# A minibinder at the strand edge and helices of an SseB family protein

The target was an SseB family protein from Nocardioides: MSENDAQAEAEAMLTQLAATIALLPQELPEGEEPAPEGTIALPVVEQDGTSYVPVFTSRESLAAAGADPDHAVEVALVQLAAGWPSDELWLAVDPASENALTLPPDVVRALPGFVGAGPNGTL

The starting binder was a minibinder of 71 residues: PSYLFFPFNEDFNEFLLRMIRIYEMFKNGGSKEEIKKEMEELVKFKEKYLKKDPQADEIFKRFLDFYKSLQ

Folding the sequences together gives this model.
Amino acid sequence: MSENDAQAEAEAMLTQLAATIALLPQELPEGEEPAPEGTIALPVVEQDGTSYVPVFTSRESLAAAGADPDHAVEVALVQLAAGWPSDELWLAVDPASENALTLPPDVVRALPGFVGAGPNGTL
Amino acid sequence: PSYLFFPFNEDFNEFLLRMIRIYEMFKNGGSKEEIKKEMEELVKFKEKYLKKDPQADEIFKRFLDFYKSLQ
Repeated sequence: MSENDAQAEAEAMLTQLAATIALLPQELPEGEEPAPEGTIALPVVEQDGTSYVPVFTSRESLAAAGADPDHAVEVALVQLAAGWPSDELWLAVDPASENALTLPPDVVRALPGFVGAGPNGTL
Repeated sequence: PSYLFFPFNEDFNEFLLRMIRIYEMFKNGGSKEEIKKEMEELVKFKEKYLKKDPQADEIFKRFLDFYKSLQ
């Protein structure tokens, strides 16, 4: 595969991710205060010393991971990316599924550059 | 599991969700009339909740150029 082909595939993937609506679980433990006004909760899961925020592309994938679809919010993935809080925090899309995708923080932070584009990528 | 509280602009999020849904209607062969109606609703939403928002203005201009290219 040529270097130009690999670059085009990466840009197409980032463009598709930038046009993704994700479900973010909002399940807080019983007795915890709800998220402050003007915020949402980012669940953080640690595995092997790495921290991930899990998001889901369907109610089915969210439920299969053991989360409650009735306690999730729809989020444009680029909204999360634009304010990504840490260079140590990874994004896990549909974790534990056949289509699981794990994004390192620098790839997450690149997503806003791909928003608003049609099939031909960023303007 | 732990959690972080993330600042979240609900109006900007809704604007992006509506744009994504219009794009999906194009990809899925949605009717031109339905797509036009959703575009009109997007404009109304942006003017009401994101008036003079430079980021939304820039993104909308790109999206409008895309929409016009399909006419």

The binder's first strand paired with the target's backbone at Ile40, Leu42 and Val44. Its first helix lay across a largely nonpolar surface around target Ala19, Ile21 and Ala76, and its third helix met the target loop containing Val115 and Gly116.

Nothing was measured; all structures and effects on binding described here were computed predictions. A script chose the edits, making each design from the best design so far.

## The binder's strand and adjoining loop

The first design changed Tyr3 to Leu, Pro7 to Gly and Phe8 to Val. Tyr3 had touched target Leu28 and hydrogen-bonded to Glu32, while Pro7 had grazed target Gly38 and Thr39. Phe8 had paired its backbone with target Gly38 and rested against Thr39, Ile40, Val75 and Gln79.

Here the edits sharply lowered predicted binding and were dropped. The binder could no longer be placed reliably on the target. Loss of the Phe8 ring was a plausible cause, although it was never tested alone.

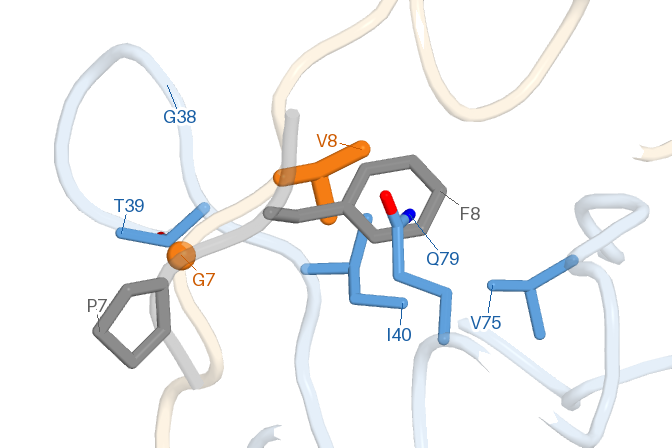
Phe8 to Val and Pro7 to Gly near target Gly38, Thr39, Ile40, Val75 and Gln79, with old side chains gray, new ones orange and target residues blue. These views use one predicted model apiece and draw its polar contacts as dashes; the discussion ignores those that don't recur across predictions.

## The first helix and the start of the strand

Binder Leu17, which lay against target Ile21 and Ala76, was changed to Phe. The mutation greatly boosted predicted affinity and was carried forward. The ring kept both neighbours and reached target Glu74 and Val75, probably covering this surface more fully than leucine could. The binder's third helix also gained packing, although binder Arg21 lost its salt bridge to target Glu74 and binder Arg62 its hydrogen bond to target Val115.

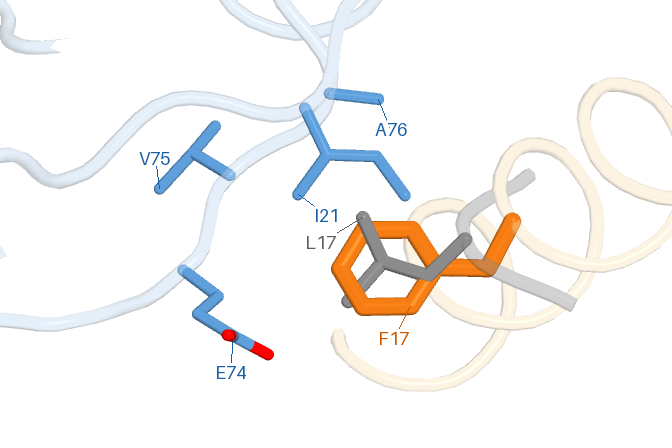
Leu17 to Phe beside target Ile21, Glu74, Val75 and Ala76.

The next design combined Tyr3 to His, Asn13 to Lys and Pro54 to Lys. Tyr3 had rested on target Leu28 and Pro29, Asn13 had hydrogen-bonded to target Glu74, Ala76 and Gln79, and Pro54 had made no lasting contact.

The variant's predicted affinity increased, and all three edits were kept. His3 lay against target Leu28 and Glu32, Lys13 gave up the hydrogen bonds, and Lys54 found no steady partner. Binder Phe12 and Met19 gained target Ala82 and Val115, respectively. Better packing may have outweighed the lost bonds, but no single edit could be credited.

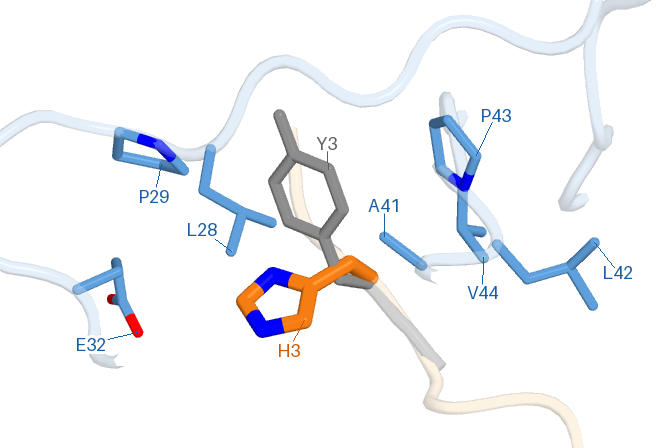
Tyr3 to His near target Leu28, Pro29 and Glu32.

Ile20 to Val, Tyr23 to Phe and Glu24 to Met came together. All three original residues had met target Ala19, Glu24 only faintly, and Ile20 had also touched target Ile21. This variant was predicted to engage the target less strongly than the best design so far and was discarded. Val20 and Phe23 kept the same neighbours, but Met24 had no stable contact and binder Met19 left target Val115. Looser packing along the helix may have been responsible.

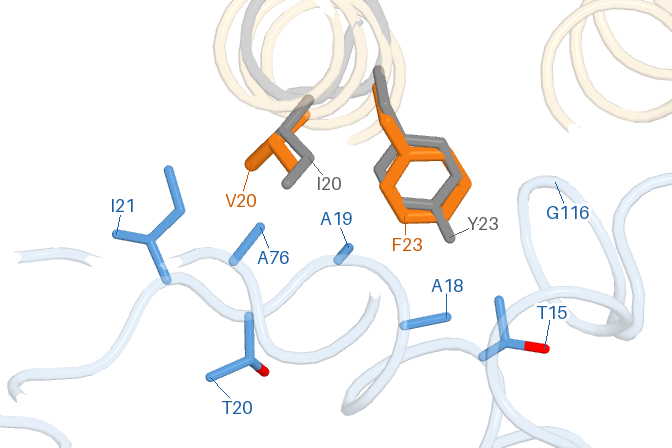
Ile20 to Val and Tyr23 to Phe around target Ala19 and Ile21.

## The middle of the strand

Binder Pro7, at the fringe of target Gly38 and Thr39, became Val. With this swap, the modelled binder ended up binding much like the best design so far, so proline stayed. Valine made the same glancing contacts, suggesting that the proline ring was not essential.

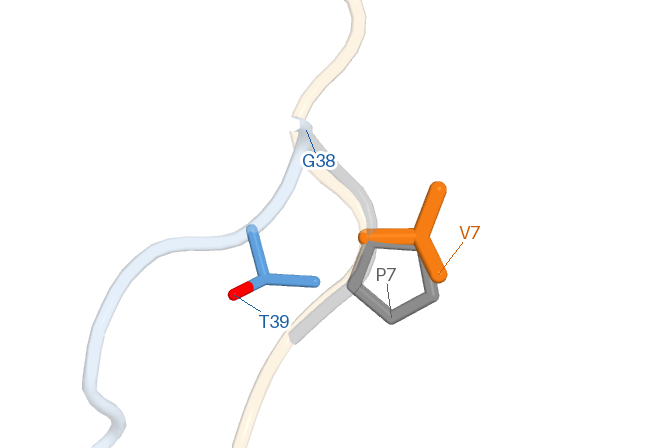
Pro7 to Val beside target Gly38 and Thr39.

Phe5 to Tyr added a hydroxyl to a binder ring seated against target Ala35, Pro36 and Thr39. Here the edit lowered computed binding severely and was rejected. Tyr5 lost target Thr39, while farther away binder Phe12 and Gln55 lost packing against target Ala82, and binder Ile59 left target Pro112. The hydroxyl may have been hard to accommodate, shifting the binder as a whole.

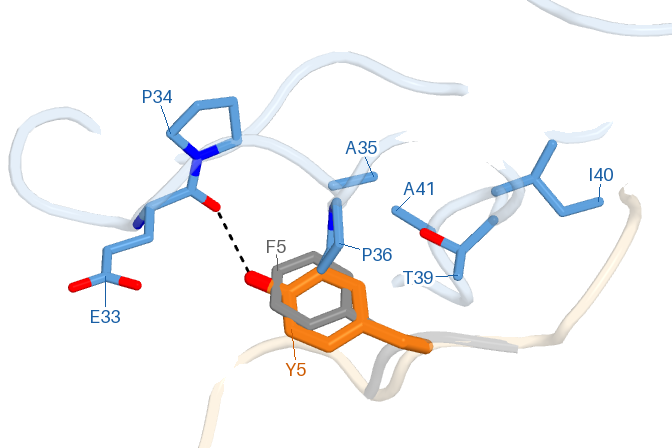
Phe5 to Tyr near target Ala35, Pro36 and Thr39.

Phe5 to Leu changed the same position, together with Asn9 to Asp and Leu70 to Val. The Asn9 backbone had hydrogen-bonded to target Gln79, and Leu70 had lacked a regular partner. The mutations spared predicted affinity but were not adopted. Asp9 kept the backbone bond, and Val70 brushed target Asn120. Leu5 lost target Thr39 just as tyrosine had, so that loss alone was unlikely to explain tyrosine's penalty.

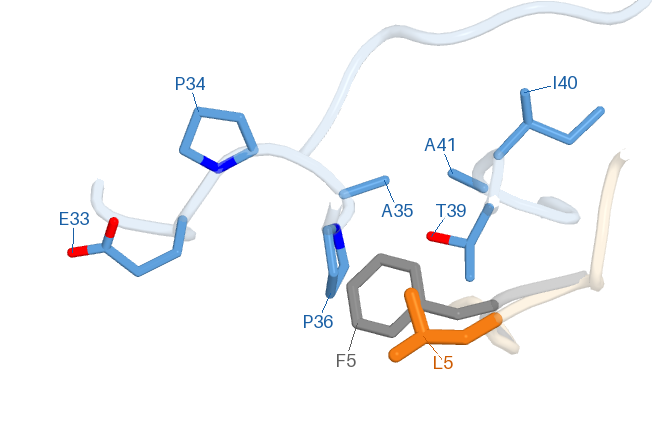
Phe5 to Leu near target Ala35, Pro36 and Thr39.

## The helical face and the tip of the strand

Binder Tyr23, in contact with target Ala19, was enlarged to Trp. The variant's predicted affinity was maintained, and tyrosine stayed. The indole spread over target Thr15, Ala18, Ala19, Val115 and Gly116. The contacts did not explain why this wider coverage brought no gain.

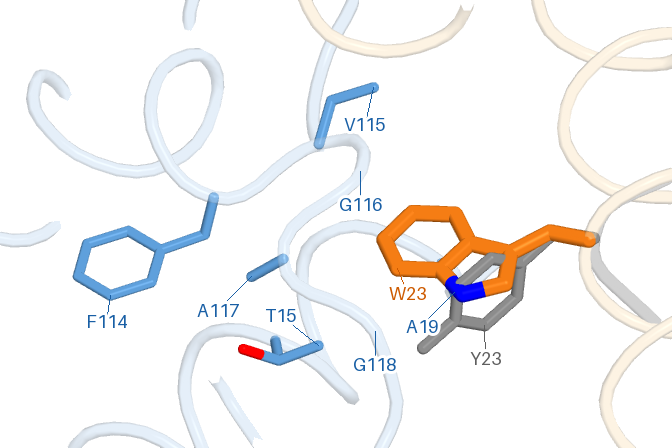
Tyr23 to Trp among target Thr15, Ala19, Val115 and Gly116.

Ser2 to Met altered a binder residue whose backbone paired with target Val44. In the model, this variant engaged the target about as strongly as the best design so far, and it was set aside. Methionine kept the hydrogen bond and added packing against the same valine, suggesting that the side chain mattered little at this tip.

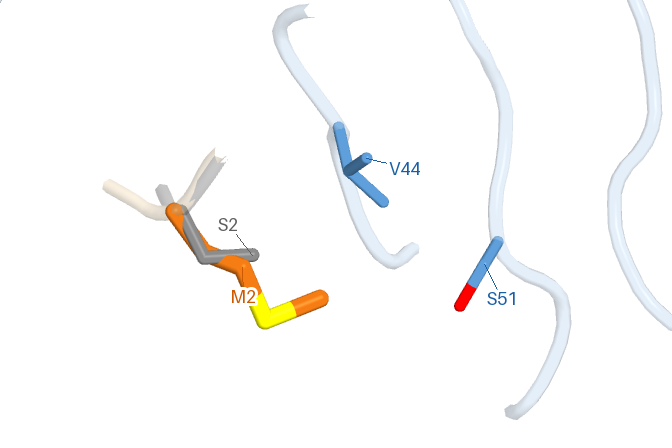
Ser2 to Met near target Val44 and Ser51.

Another design joined Leu16 to Tyr, Arg62 to Leu and Leu70 to Ala. Leu16 had sat against target Ala76, Val78 and Gln79, Arg62 had met target Gly113, and Leu70 had no persistent contact. With these swaps the binder ended up far weaker in the prediction, and none was kept.

Tyr16 hydrogen-bonded to the backbone of target Ala18 and lay against Val78 and Val115, while Leu62 met target Pro112. Binder Phe17 lost target Glu74 and Val75, although binder Lys13 gained a salt bridge to that glutamate. The bulkier tyrosine may have displaced the helix, but its effect was not isolated.

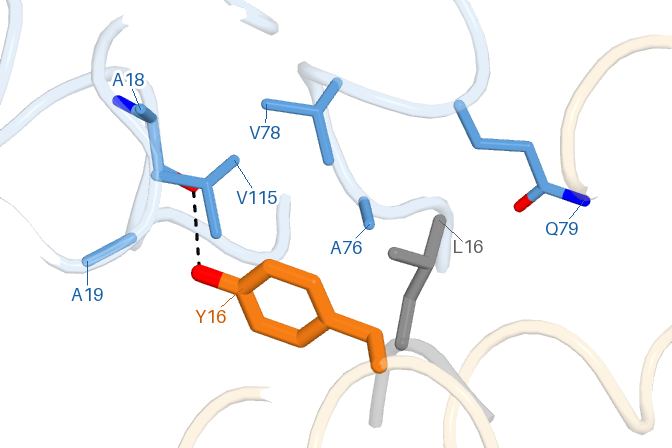
Leu16 to Tyr among target Ala18, Ala76, Val78, Gln79 and Val115.

## The surface around target Leu42

Binder Leu4 had paired its backbone with target Leu42 and touched Val44 and Pro85 before it was changed to Met. Here the edit kept predicted binding steady and was not retained. Methionine reproduced the contacts, as suited a flexible nonpolar side chain of similar size.

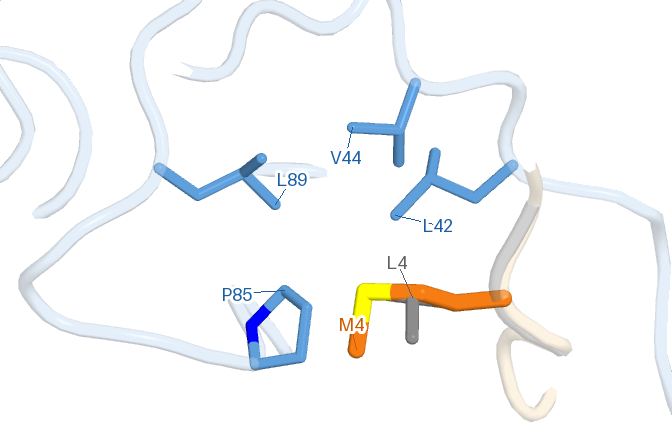
Leu4 to Met beside target Leu42, Val44 and Pro85.

Leu4 to Trp followed at that site, with Phe12 to Tyr and Lys13 to Ser. Phe12 had rested on target Gln79 and Ala82, and Lys13 had skimmed target Glu74 and Gln79. The mutations spared computed affinity and were not taken forward. Trp4 kept the backbone bond and lay against target Leu42 and Pro85, Tyr12 lost target Ala82, and Ser13 grazed target Gln79. Binder position 4 appeared to have room for a larger group.

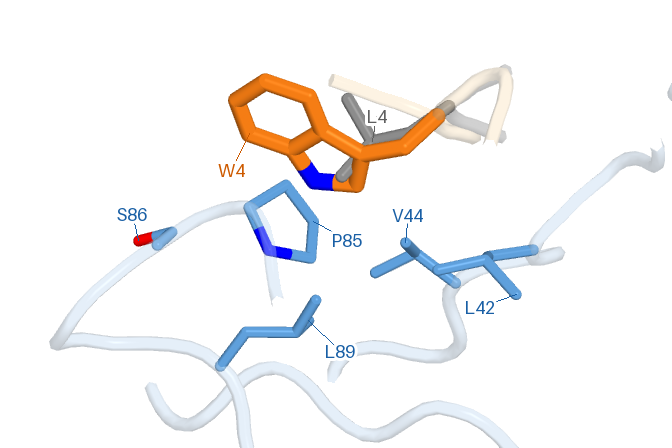
Leu4 to Trp beside target Leu42, Val44 and Pro85.

Phe6 to Met replaced a binder residue that paired with the backbone of target Ile40 and set its ring among Ile40, Leu42, Gln79, Leu80 and Gly83. The variant's modelled affinity was maintained, and phenylalanine stayed. Methionine preserved the backbone bond and all those neighbours except Gln79, so nonpolar bulk seemed to matter more than aromaticity.

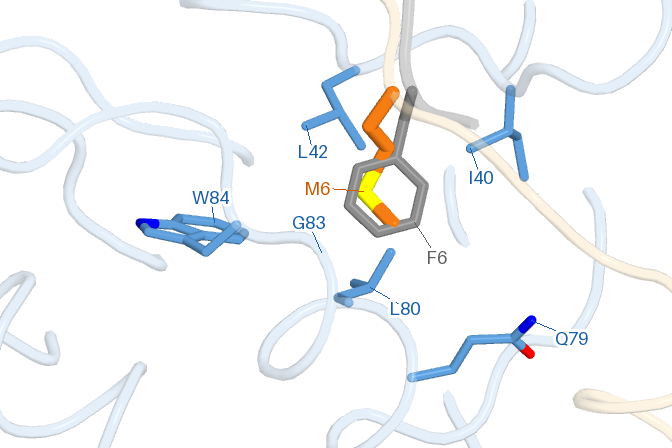
Phe6 to Met among target Ile40, Leu42, Gln79, Leu80 and Gly83.

## The flanks of the helices

Glu24 to Lys reversed the charge of a binder residue that only brushed target Ala19. The variant was expected to engage the target about as strongly as the best design so far and was not kept. Lysine made the same faint contact, and charge probably mattered little beside an alanine. Binder Met19 left target Val115 without evident cost.

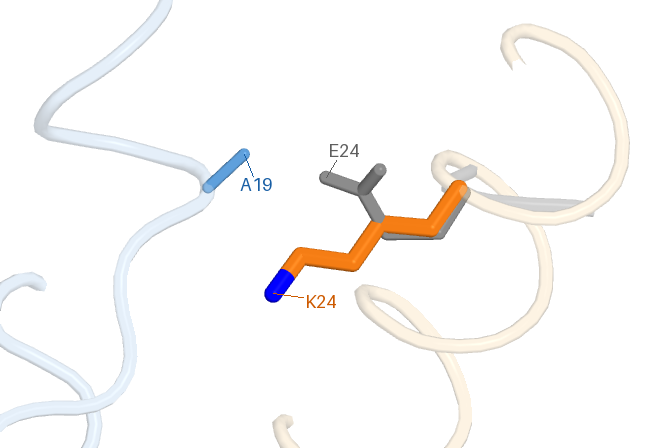
Glu24 to Lys near target Ala19.

Phe12 to Met, Lys27 to Ala and Arg62 to Pro were then combined. Phe12 had touched target Gln79 and Ala82, Lys27 had hydrogen-bonded to target Gln16, and Arg62 had leaned on target Gly113. With these swaps the design ended up a weaker predicted binder and was dropped.

Met12 kept only target Gln79, Ala27 lost the hydrogen bond, and Pro62 scarcely reached target Val115. Proline lacks the amide hydrogen used in helical bonding and may have distorted the third helix, where binder Ile59 left target Pro112. The other edits could also have contributed.

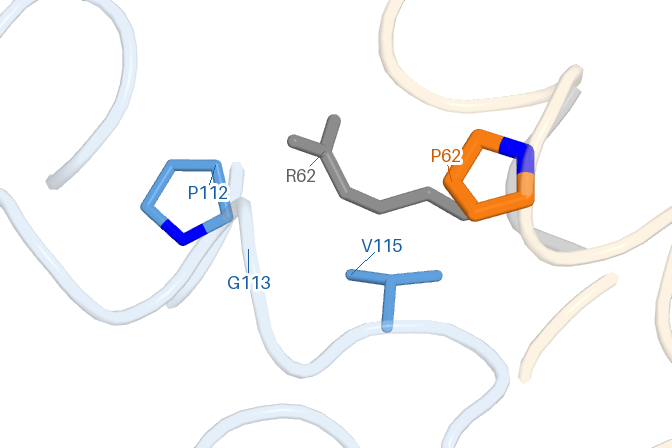
Arg62 to Pro near target Pro112, Gly113 and Val115.

The next design made Lys13 to Tyr, Lys27 to Met and Arg62 to Tyr. Lys13 had lightly met target Glu74 and Gln79, while the other two had contacted target Gln16 and Gly113, respectively. Here the edits greatly lowered predicted binding and were rejected.

Tyr13 lay against target Ile21, Glu74 and Val75 and hydrogen-bonded to Glu74. Tyr62 added target Pro112, and Met27 had no steady partner. Binder Phe5 and Phe8 both lost target Thr39, and Phe8 also lost target Val75, so the new helical contacts may have come at the expense of the strand and loop.

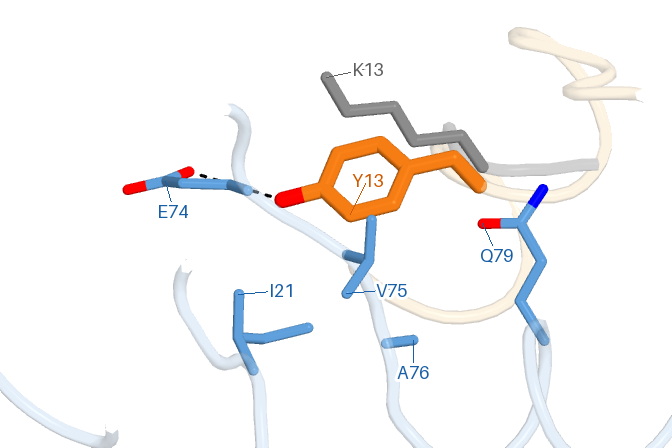
Lys13 to Tyr near target Ile21, Glu74, Val75 and Gln79.

## The pocket beside target Ile40

Phe6 to Lys was made with Lys13 to Glu and Tyr23 to Leu. Phe6 had occupied the pocket lined by target Ile40, Leu42 and Leu80, Lys13 had grazed target Glu74 and Gln79, and Tyr23 had touched target Ala19.

The mutations severely compromised predicted affinity and were discarded. No dependable bound arrangement emerged. Burying a charge in a pocket that had accepted Phe and Met was a likely cause, although repulsion between binder Glu13 and target Glu74 was also possible.

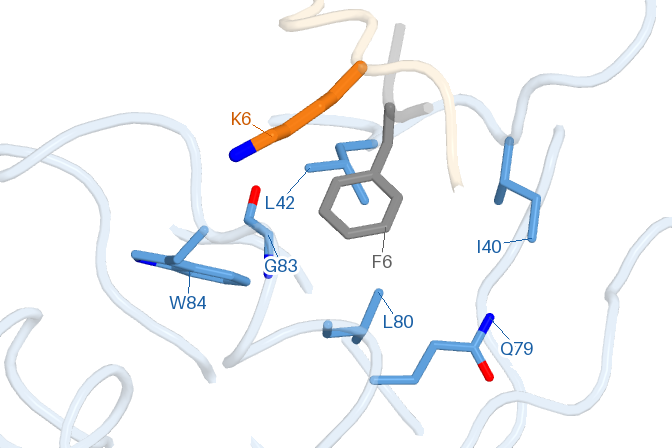
Phe6 to Lys with target Ile40, Leu42, Leu80 and Gly83.

## The interface as a whole

The best design overall carried Tyr3 to His, Asn13 to Lys, Leu17 to Phe and Pro54 to Lys. It had a confidently modelled interface and was predicted to bind far better than the starting binder.

Its sequence was: PSHLFFPFNEDFKEFLFRMIRIYEMFKNGGSKEEIKKEMEELVKFKEKYLKKDKQADEIFKRFLDFYKSLQ

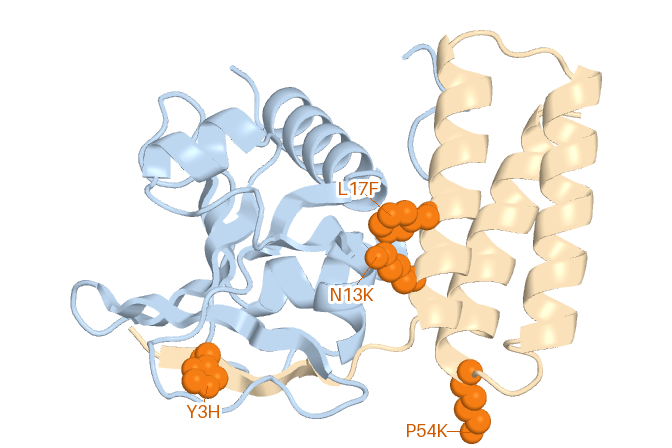
The final complex, with the target pale blue, the binder pale orange and side chains that differ from the start as orange spheres.

The predictions favored a binder that paired its backbone with the target's strand edge through positions 2, 4, 6 and 8, supported by nonpolar side chains. Binder position 4 accepted Leu, Met or Trp, position 5 Phe or Leu, and position 6 Phe or Met. Phe8 appeared worth keeping, although it was replaced only alongside other edits.

On the binder's helices, the clearest preference was Phe at position 17, against target Ile21, Glu74 and Val75. Binder Phe12, Leu16 and Ile20 continued that nonpolar face, while Ile59, Phe63 and Phe66 covered the target around Val115 and Gly116. Binder His3, Lys13 and Lys54 were favored as a group.

The predictions strongly disfavored Tyr at binder position 5. Less certainly, because the evidence came from combined edits, they argued against a charge at 6, Tyr at 13 or 16, and Pro at 62. Added contacts alone did not ensure better predicted binding, and the favored designs kept both strand and helices seated on the target.